The target is a DUF3310 domain-containing protein from Campylobacter.

Target sequence: MSIDYINKPPHYQAFGFESIKMVNIIVKEITWNGCVAAYVFNAIKYCIRAKYKNNFNQDKEKALFYIKAIIKEYEKNKNKSIKNTYKFEDIIKIENYLQRIAEKDKKLSKILKEIINENFLLAQQLIKKY

Starting binder sequence: NDIFEIIAELVKKLKGMTGKMTQRLLAQVEELQKELKKAEKKGEMSSEEVKKLKKELKKLKKVVQRKIKEQ

Modelled complex:
């Protein structure tokens, strides 16, 4: 149960540049509600961070807070059409990222996949069990 | 980047692709088919390039539609 030194070497950063690039591909297409885009960004952020910080349960609760906020907004906007403007290359990037996550943490990859697929109720259940 | 290589990679990724992402891929295929028709009408592409790309997009669309039905 050794912790990397108090100094935080680069590989200690769980939610970094690669994760941000992937999440930005998704949230930039949530044009009907900027708050929802921010909620999705944060839900993914806290899911990815949870195992790599000393406050696992706290990060889970933050992820659940944002998932709940997303669900409420989608309930208010049931008739909204989701814009599907993803480039082929962006789809490949997202799927490659999910595959890399799955190689180390299949449960996390499933959670992220369900968020990305807008299956927020299932994502909520999966985060609770994580 | 060669569009045909990109299409081949998408076919490989389709096995693990689920839900909304598969639908997003279908929507993008259909959008590109529309763009191709516009470019063809404007004479912006050679007949051979159009024919080849039309064929590959049709194949991709068929496989994606089958995947959606399986879900």
């Amino acid at each position: 149960m050794s912790i990397d030194y108090i100094n935080k070497p680069p590989h200690y950063q769980a939610f970094g540049f690669e994760s941000i690039k992937m999440v930005n591909i998704i949230v930039k297409e949530i044009t009907w509600n900027g708050c929802v885009a921010a909620y999705v960004f944060n839900a993914i952020k806290y899911c990815i961070r949870a195992k790599y910080k000393n406050n696992f349960n706290q990060d889970k609760e933050k992820a659940l807070f944002y998932i709940k906020a997303i669900i409420k907004e989608y309930e208010k906007n049931k008739n909204k059409s989701i814009k599907n403007t993803y480039k082929f290359e962006d789809i490949i990037k997202i799927e490659n990222y999910l595959q890399r996550i799955a190689e180390k943490d299949k449960k996390l990859s499933k959670i992220l996949k369900e968020i990305i697929n807008e299956n927020f109720l299932l994502a909520q259940q999966l985060i609770k069990k994580y | 980047n060669d569009i045909f290589e990109i299409i081949a990679e998408l076919v490989k990724k389709l096995k693990g692709m689920t839900g909304k992402m598969t639908q997003r891929l279908l929507a993008q295929v259909e959008e590109l088919q529309k763009e191709l028709k516009k470019a063809e009408k404007k004479g912006e592409m050679s007949s051979e390039e159009v024919k080849k790309l039309k064929k590959e997009l049709k194949k991709l669309k068929k496989v994606v539609q089958r995947k959606i039905k399986e879900q």

All structures and binding effects described here are computed predictions that would have to be confirmed by experiment.

The first mutant carries K13L, and predicted binding is improved. Lys13, in the binder's first helix, lies against the target's Glu95 and hydrogen bonds to its Asn96 and Gln99. Leucine gives up these bonds but touches Ile92 as well as Glu95 and Asn96, suggesting that nonpolar contact is worth more here. This mutant becomes the working design.

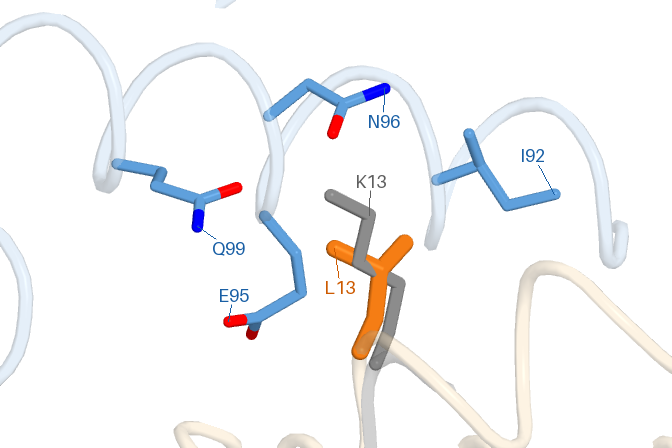
K13L beside target Ile92, Glu95, Asn96 and Gln99, with the old side chain in gray, the new one in orange and target residues in blue. Dashes in these pictures mark polar contacts in a single prediction; a bond that most other predictions lack is treated as absent in the text.

With L10G, the modelled interface deteriorates sharply. The binder's Leu10 rests on a hydrophobic patch formed by the target's Phe88, Ile91 and Ile92, whereas glycine only grazes Ile92. Removing the side chain probably leaves a cavity and may also loosen the first helix. Leu10 is kept.

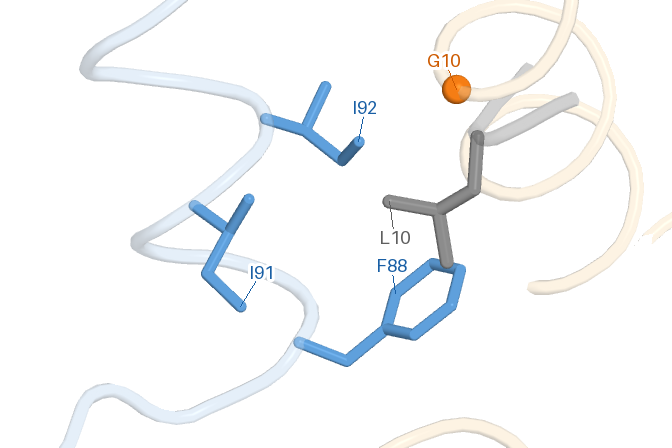
L10G with target Phe88, Ile91 and Ile92.

Combining E9S, R24K, A27I and L32F greatly reduces predicted binding. In the binder's second helix, Lys24 forms a salt bridge with target Glu118 but trades arginine's hydrogen bond to the backbone of target Ile116 for one to that of Asn84. Ile27 only brushes target Thr85, where alanine sat against Asn84. Ser9 and Phe32 retain their target partners, Ile92 and Phe88 respectively. No single change can be blamed, and none is adopted.

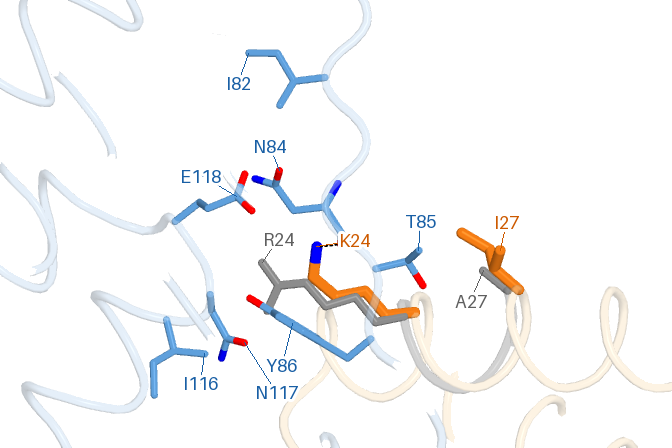
R24K and A27I near target Asn84, Thr85, Tyr86, Ile116 and Glu118.

The next mutant has K20R, Q23R, L25P and L57I. Predicted binding falls steeply, and the binder cannot be placed reliably. In the working design, Lys20 engages the target's Asn117 and Glu118, Leu25 covers its Phe88 and Ile91, and Gln23 and Leu57 make no consistent contact. Proline is a plausible cause, since it would disrupt the second helix, but it is not tested alone. The mutant is dropped.

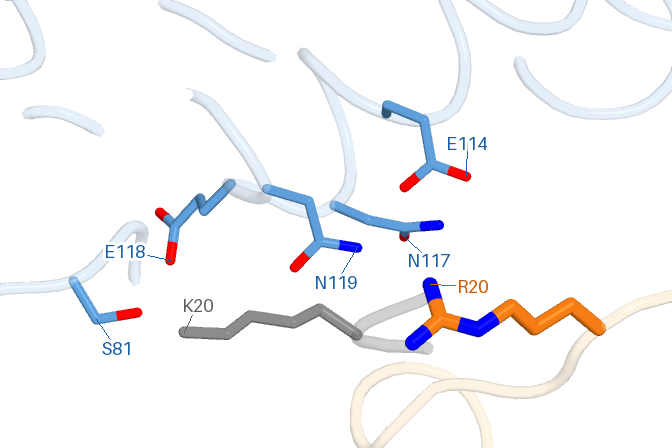
K20R, overlaid on the earlier design's pose, near target Asn117 and Glu118.

For V29W, predicted binding is strongly reduced. Val29, in the binder's second helix, touches target Phe88, while the tryptophan mutant has no well-defined bound position. The large indole ring may not fit among the side chains already surrounding Phe88. Valine stays.

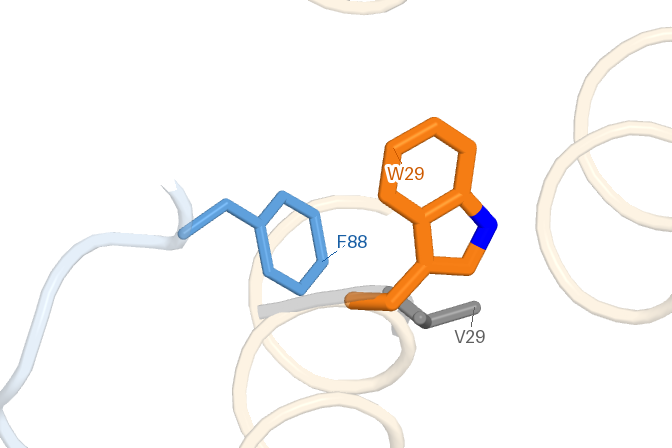
V29W next to target Phe88.

When I6Y, I7N, E9Q and L25M are made together, the modelled interface deteriorates badly, leaving no dependable pose. Binder residues Ile6, Glu9 and Leu25 normally cover the target's Phe88, Glu89, Ile91 and Ile92 between them, while Ile7 has no stable partner. Altering so much around the hydrophobic patch may spoil the fit, although the individual effects are unknown. The working design stands.

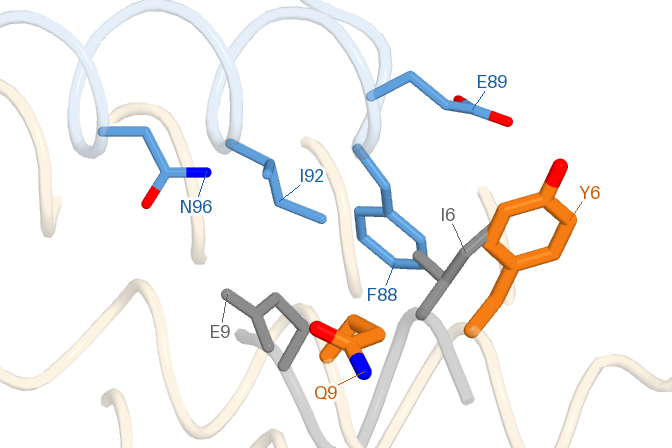
I6Y and E9Q, superimposed on the earlier design's pose, with target Phe88, Glu89 and Ile92.

G16D, M17Y, K20N and Q28Y together bring a large reduction in predicted binding, and the binder's placement becomes uncertain. The backbones of its Gly16 and Lys20 originally hydrogen bond to target Lys113 and Asn117, respectively. Its Met17 meets target Glu95, and its Gln28 meets Lys87 and Phe88. Glycine at a helix end often permits a turn that other residues resist, which is one possible explanation. These changes are discarded.

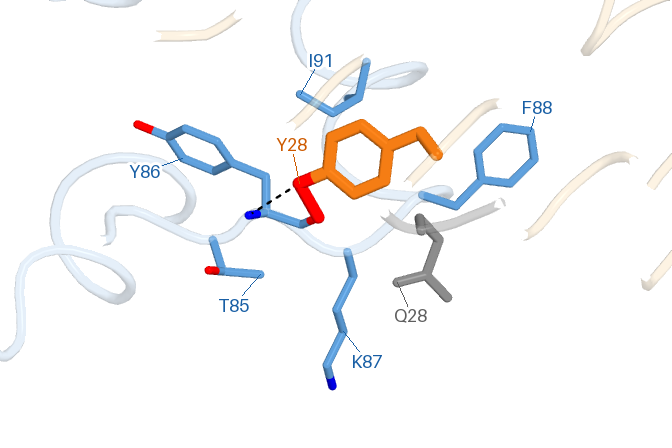
Q28Y with target Tyr86, Lys87 and Phe88.

A mutant with E9Q, T18I, M21G and R24V shows much reduced predicted binding and no trustworthy pose. Isoleucine cannot reproduce the side-chain hydrogen bond from binder Thr18 to target Asn117. Glycine removes the methionine that lies on target Ile91, Ile94 and Glu95, and valine lacks arginine's ability to bond to the backbone of target Ile116. Any of these losses, or the change at binder position 9, could contribute. None is retained.

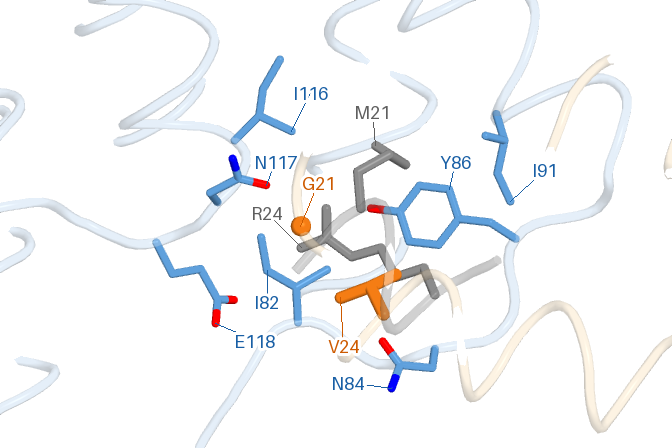
R24V and M21G, placed on the earlier design's pose, near target Tyr86, Ile91, Ile116 and Asn117.

On its own, E9M makes the modelled interface deteriorate severely, with no reliable binding arrangement. Glu9, in the binder's first helix, touches only target Ile92, a neighbor that would seem to suit methionine. The contacts therefore do not explain the result. Glutamate remains.

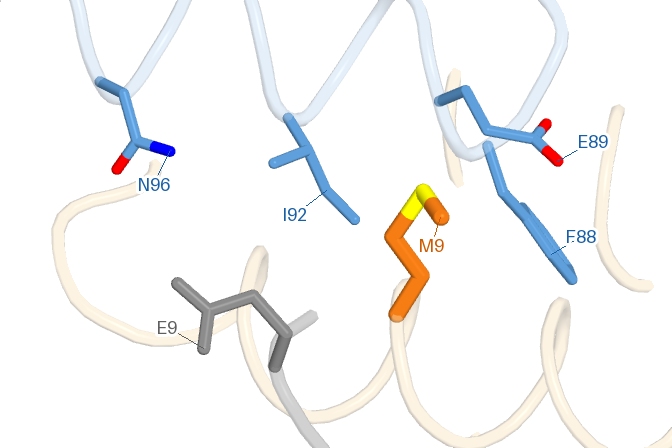
E9M, laid over the earlier design's pose, with target Glu89, Ile92 and Asn96.

With D2K, I6D, T18D and V29T, the modelled interface improves. The binder's Asp6 still touches target Phe88 and exchanges Glu89 for Ile92. In the loop after the first helix, Asp18 keeps a side-chain hydrogen bond to target Asn117, though the backbone bond is lost. Thr29 scarcely reaches Phe88, and position 2 stays clear of the target.

Elsewhere, Leu57 and Leu60 of the binder's third helix now reach Phe88, and its Gln28 picks up target Tyr86. Fuller enclosure of Phe88 may account for the gain, but no one change can be credited. All four enter the working design.

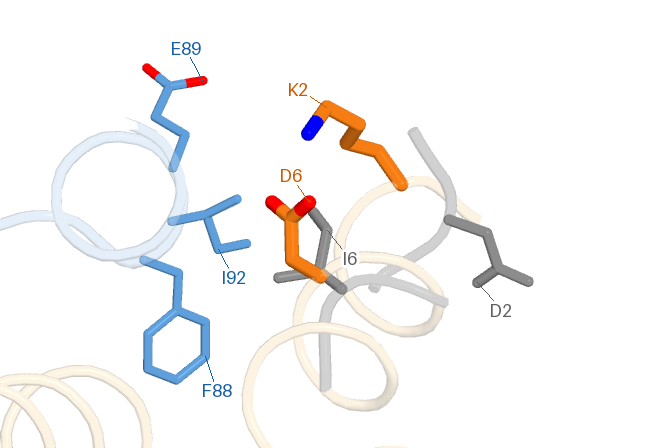
I6D and D2K with target Phe88, Glu89 and Ile92.

L10F substantially reduces predicted binding. Like leucine, phenylalanine contacts the target's Phe88, Ile91 and Ile92. However, binder Lys20 and Met21 lose their backbone hydrogen bonds to target Asn117, while new bonds form to target Gln99, Asn84 and Tyr86. The larger ring seems to shift the binder. Given the glycine result, this site appears to need a side chain close to leucine in size and shape, and Leu10 stays.

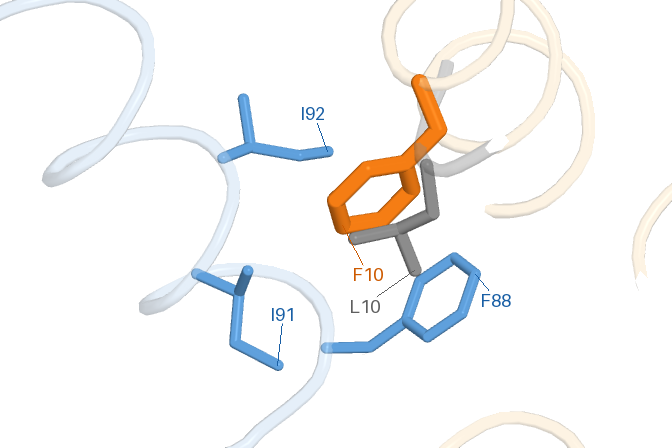
L10F against target Phe88, Ile91 and Ile92.

Predicted binding is essentially unchanged by V50A. Neither valine nor alanine at this position in the binder's third helix makes lasting contact with the target, which probably explains the tolerance. The working design keeps valine.

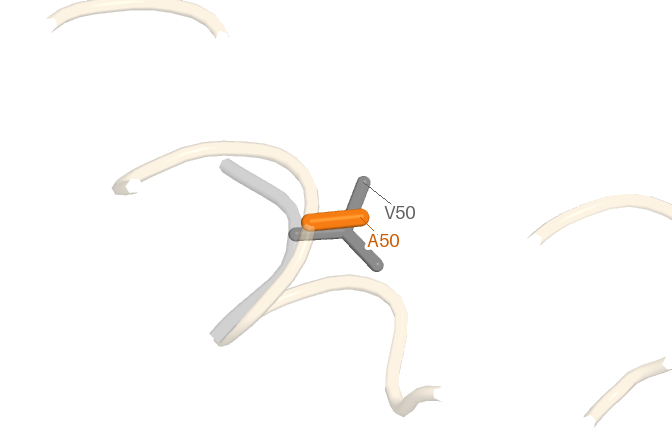
V50A, with no target residue near enough to be drawn.

The combination of L10W, L13M, K20E and R24Q causes a major deterioration of the modelled interface, and no convincing pose remains. Tryptophan at binder position 10 is bulkier still than phenylalanine, and methionine replaces the Leu13 that touches target Ile92 and Glu95. Glu20 would put a negative charge beside target Glu118, with which Gln24 cannot form arginine's salt bridge. Crowding and charge may both matter. The mutant is set aside.

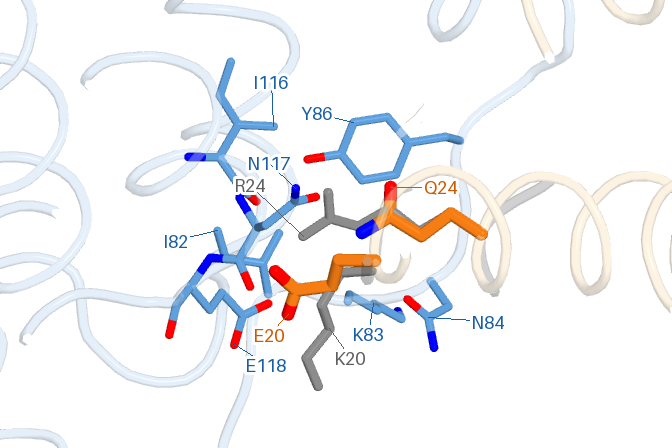
R24Q and K20E, mapped onto the earlier design's pose, near target Ile116, Asn117 and Glu118.

R66K leaves predicted binding about the same. The change preserves the positive charge at a site in the binder's third helix that has no regular target partner. Binder Ile3 loses contact with target Phe88, apparently at little cost. Arginine is retained.

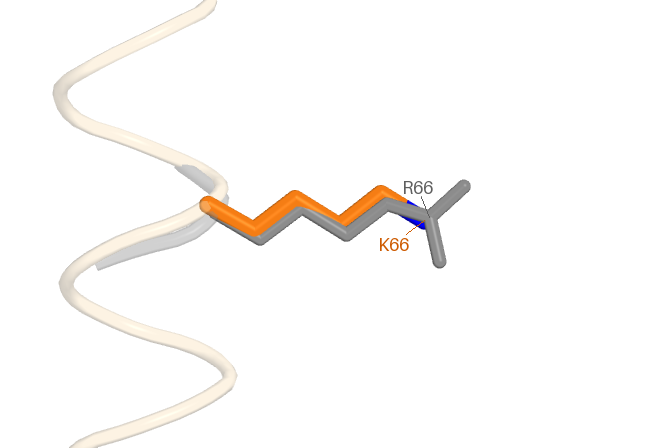
R66K, with no target residue in close range.

Under K20L, A27Y, Q28M and L32F, predicted binding is heavily reduced and the complex is poorly defined. All four lie in the binder's second helix. Leu20 removes a positive charge near target Glu118, and tyrosine adds bulk where alanine skims target Asn84. The replaced Gln28 and Leu32 both border target Phe88. The effects cannot be separated, and the mutant is not pursued.

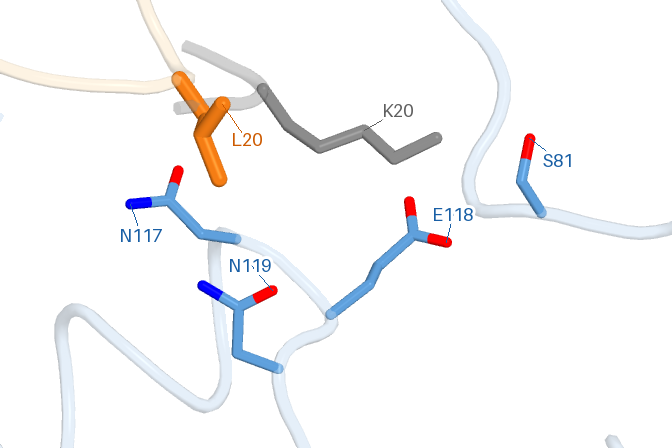
K20L, set on the earlier design's pose, beside target Asn117 and Glu118.

Introducing D18S, M21K, R24V and L57F makes the modelled interface far poorer, without a credible pose. Lys21 would bring a charge to the target's nonpolar Ile91 and Ile94, and Val24 forfeits arginine's bonds to target Ile116 and Glu118. The other changes alter binder residues that meet target Asn117 and Phe88. Burying a charge and losing those bonds are possible causes, though neither is isolated. The working design is unaltered.

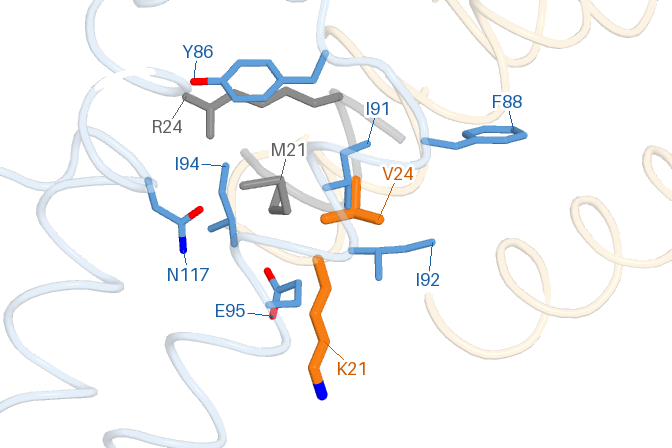
R24V and M21K, overlaid on the earlier design's pose, with target Tyr86, Ile91, Ile94 and Asn117.

L32M has no appreciable effect on predicted binding. Methionine rests on target Phe88 as leucine does, although binder Asp6 loses touch with that ring. A flexible nonpolar side chain of similar size appears to serve equally well here. Leucine is kept.

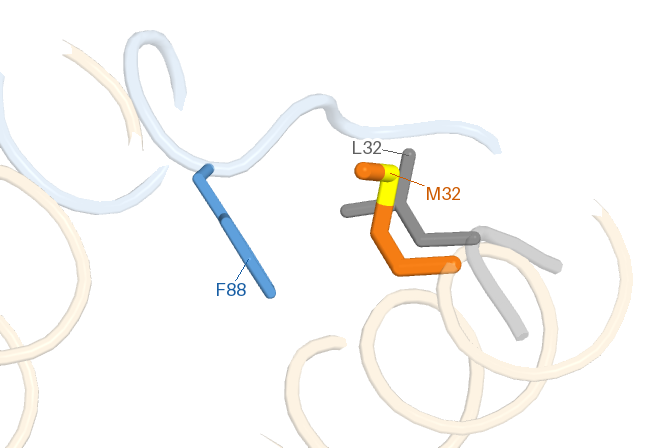
L32M beside target Phe88.

The best design overall carries D2K, I6D, K13L, T18D and V29T. Its predicted binding is greatly improved over the start, and its interface is modelled with confidence.

Final binder sequence: NKIFEDIAELVKLLKGMDGKMTQRLLAQTEELQKELKKAEKKGEMSSEEVKKLKKELKKLKKVVQRKIKEQ

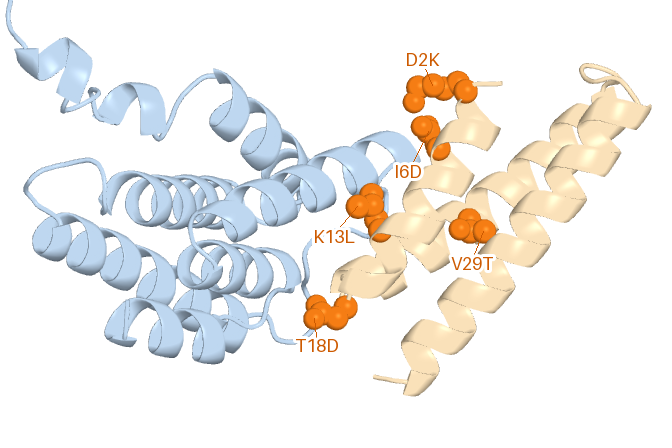
The final complex, with the target in pale blue, the binder in pale orange and side chains that differ from the start as orange spheres.

For this target, the predictions favor a binder that encloses Phe88 and covers Ile91, Ile92 and Ile94 with medium-sized nonpolar side chains. The clearest preferences are for leucine at binder position 10, leucine over lysine at 13 and, for unexplained reasons, glutamate over methionine at 9. Binder residues Met21, Leu25, Gln28, Leu57 and Leu60 extend this surface, and position 32 accepts leucine or methionine.

At the polar edge, the favored design uses Asp18 and the backbones of Lys20 and Met21 to hydrogen bond to target Asn117. Its Gly16 backbone bonds to target Lys113, and its Arg24 reaches the target's Ile116 backbone and Glu118. These binder residues are varied only in combination, so their individual importance is less certain.

The predictions argue against either emptying or enlarging binder position 10, and against tryptophan at 29. More tentatively, they disfavor proline in the second helix, glycine or lysine at 21, and loss of positive charge near target Glu118.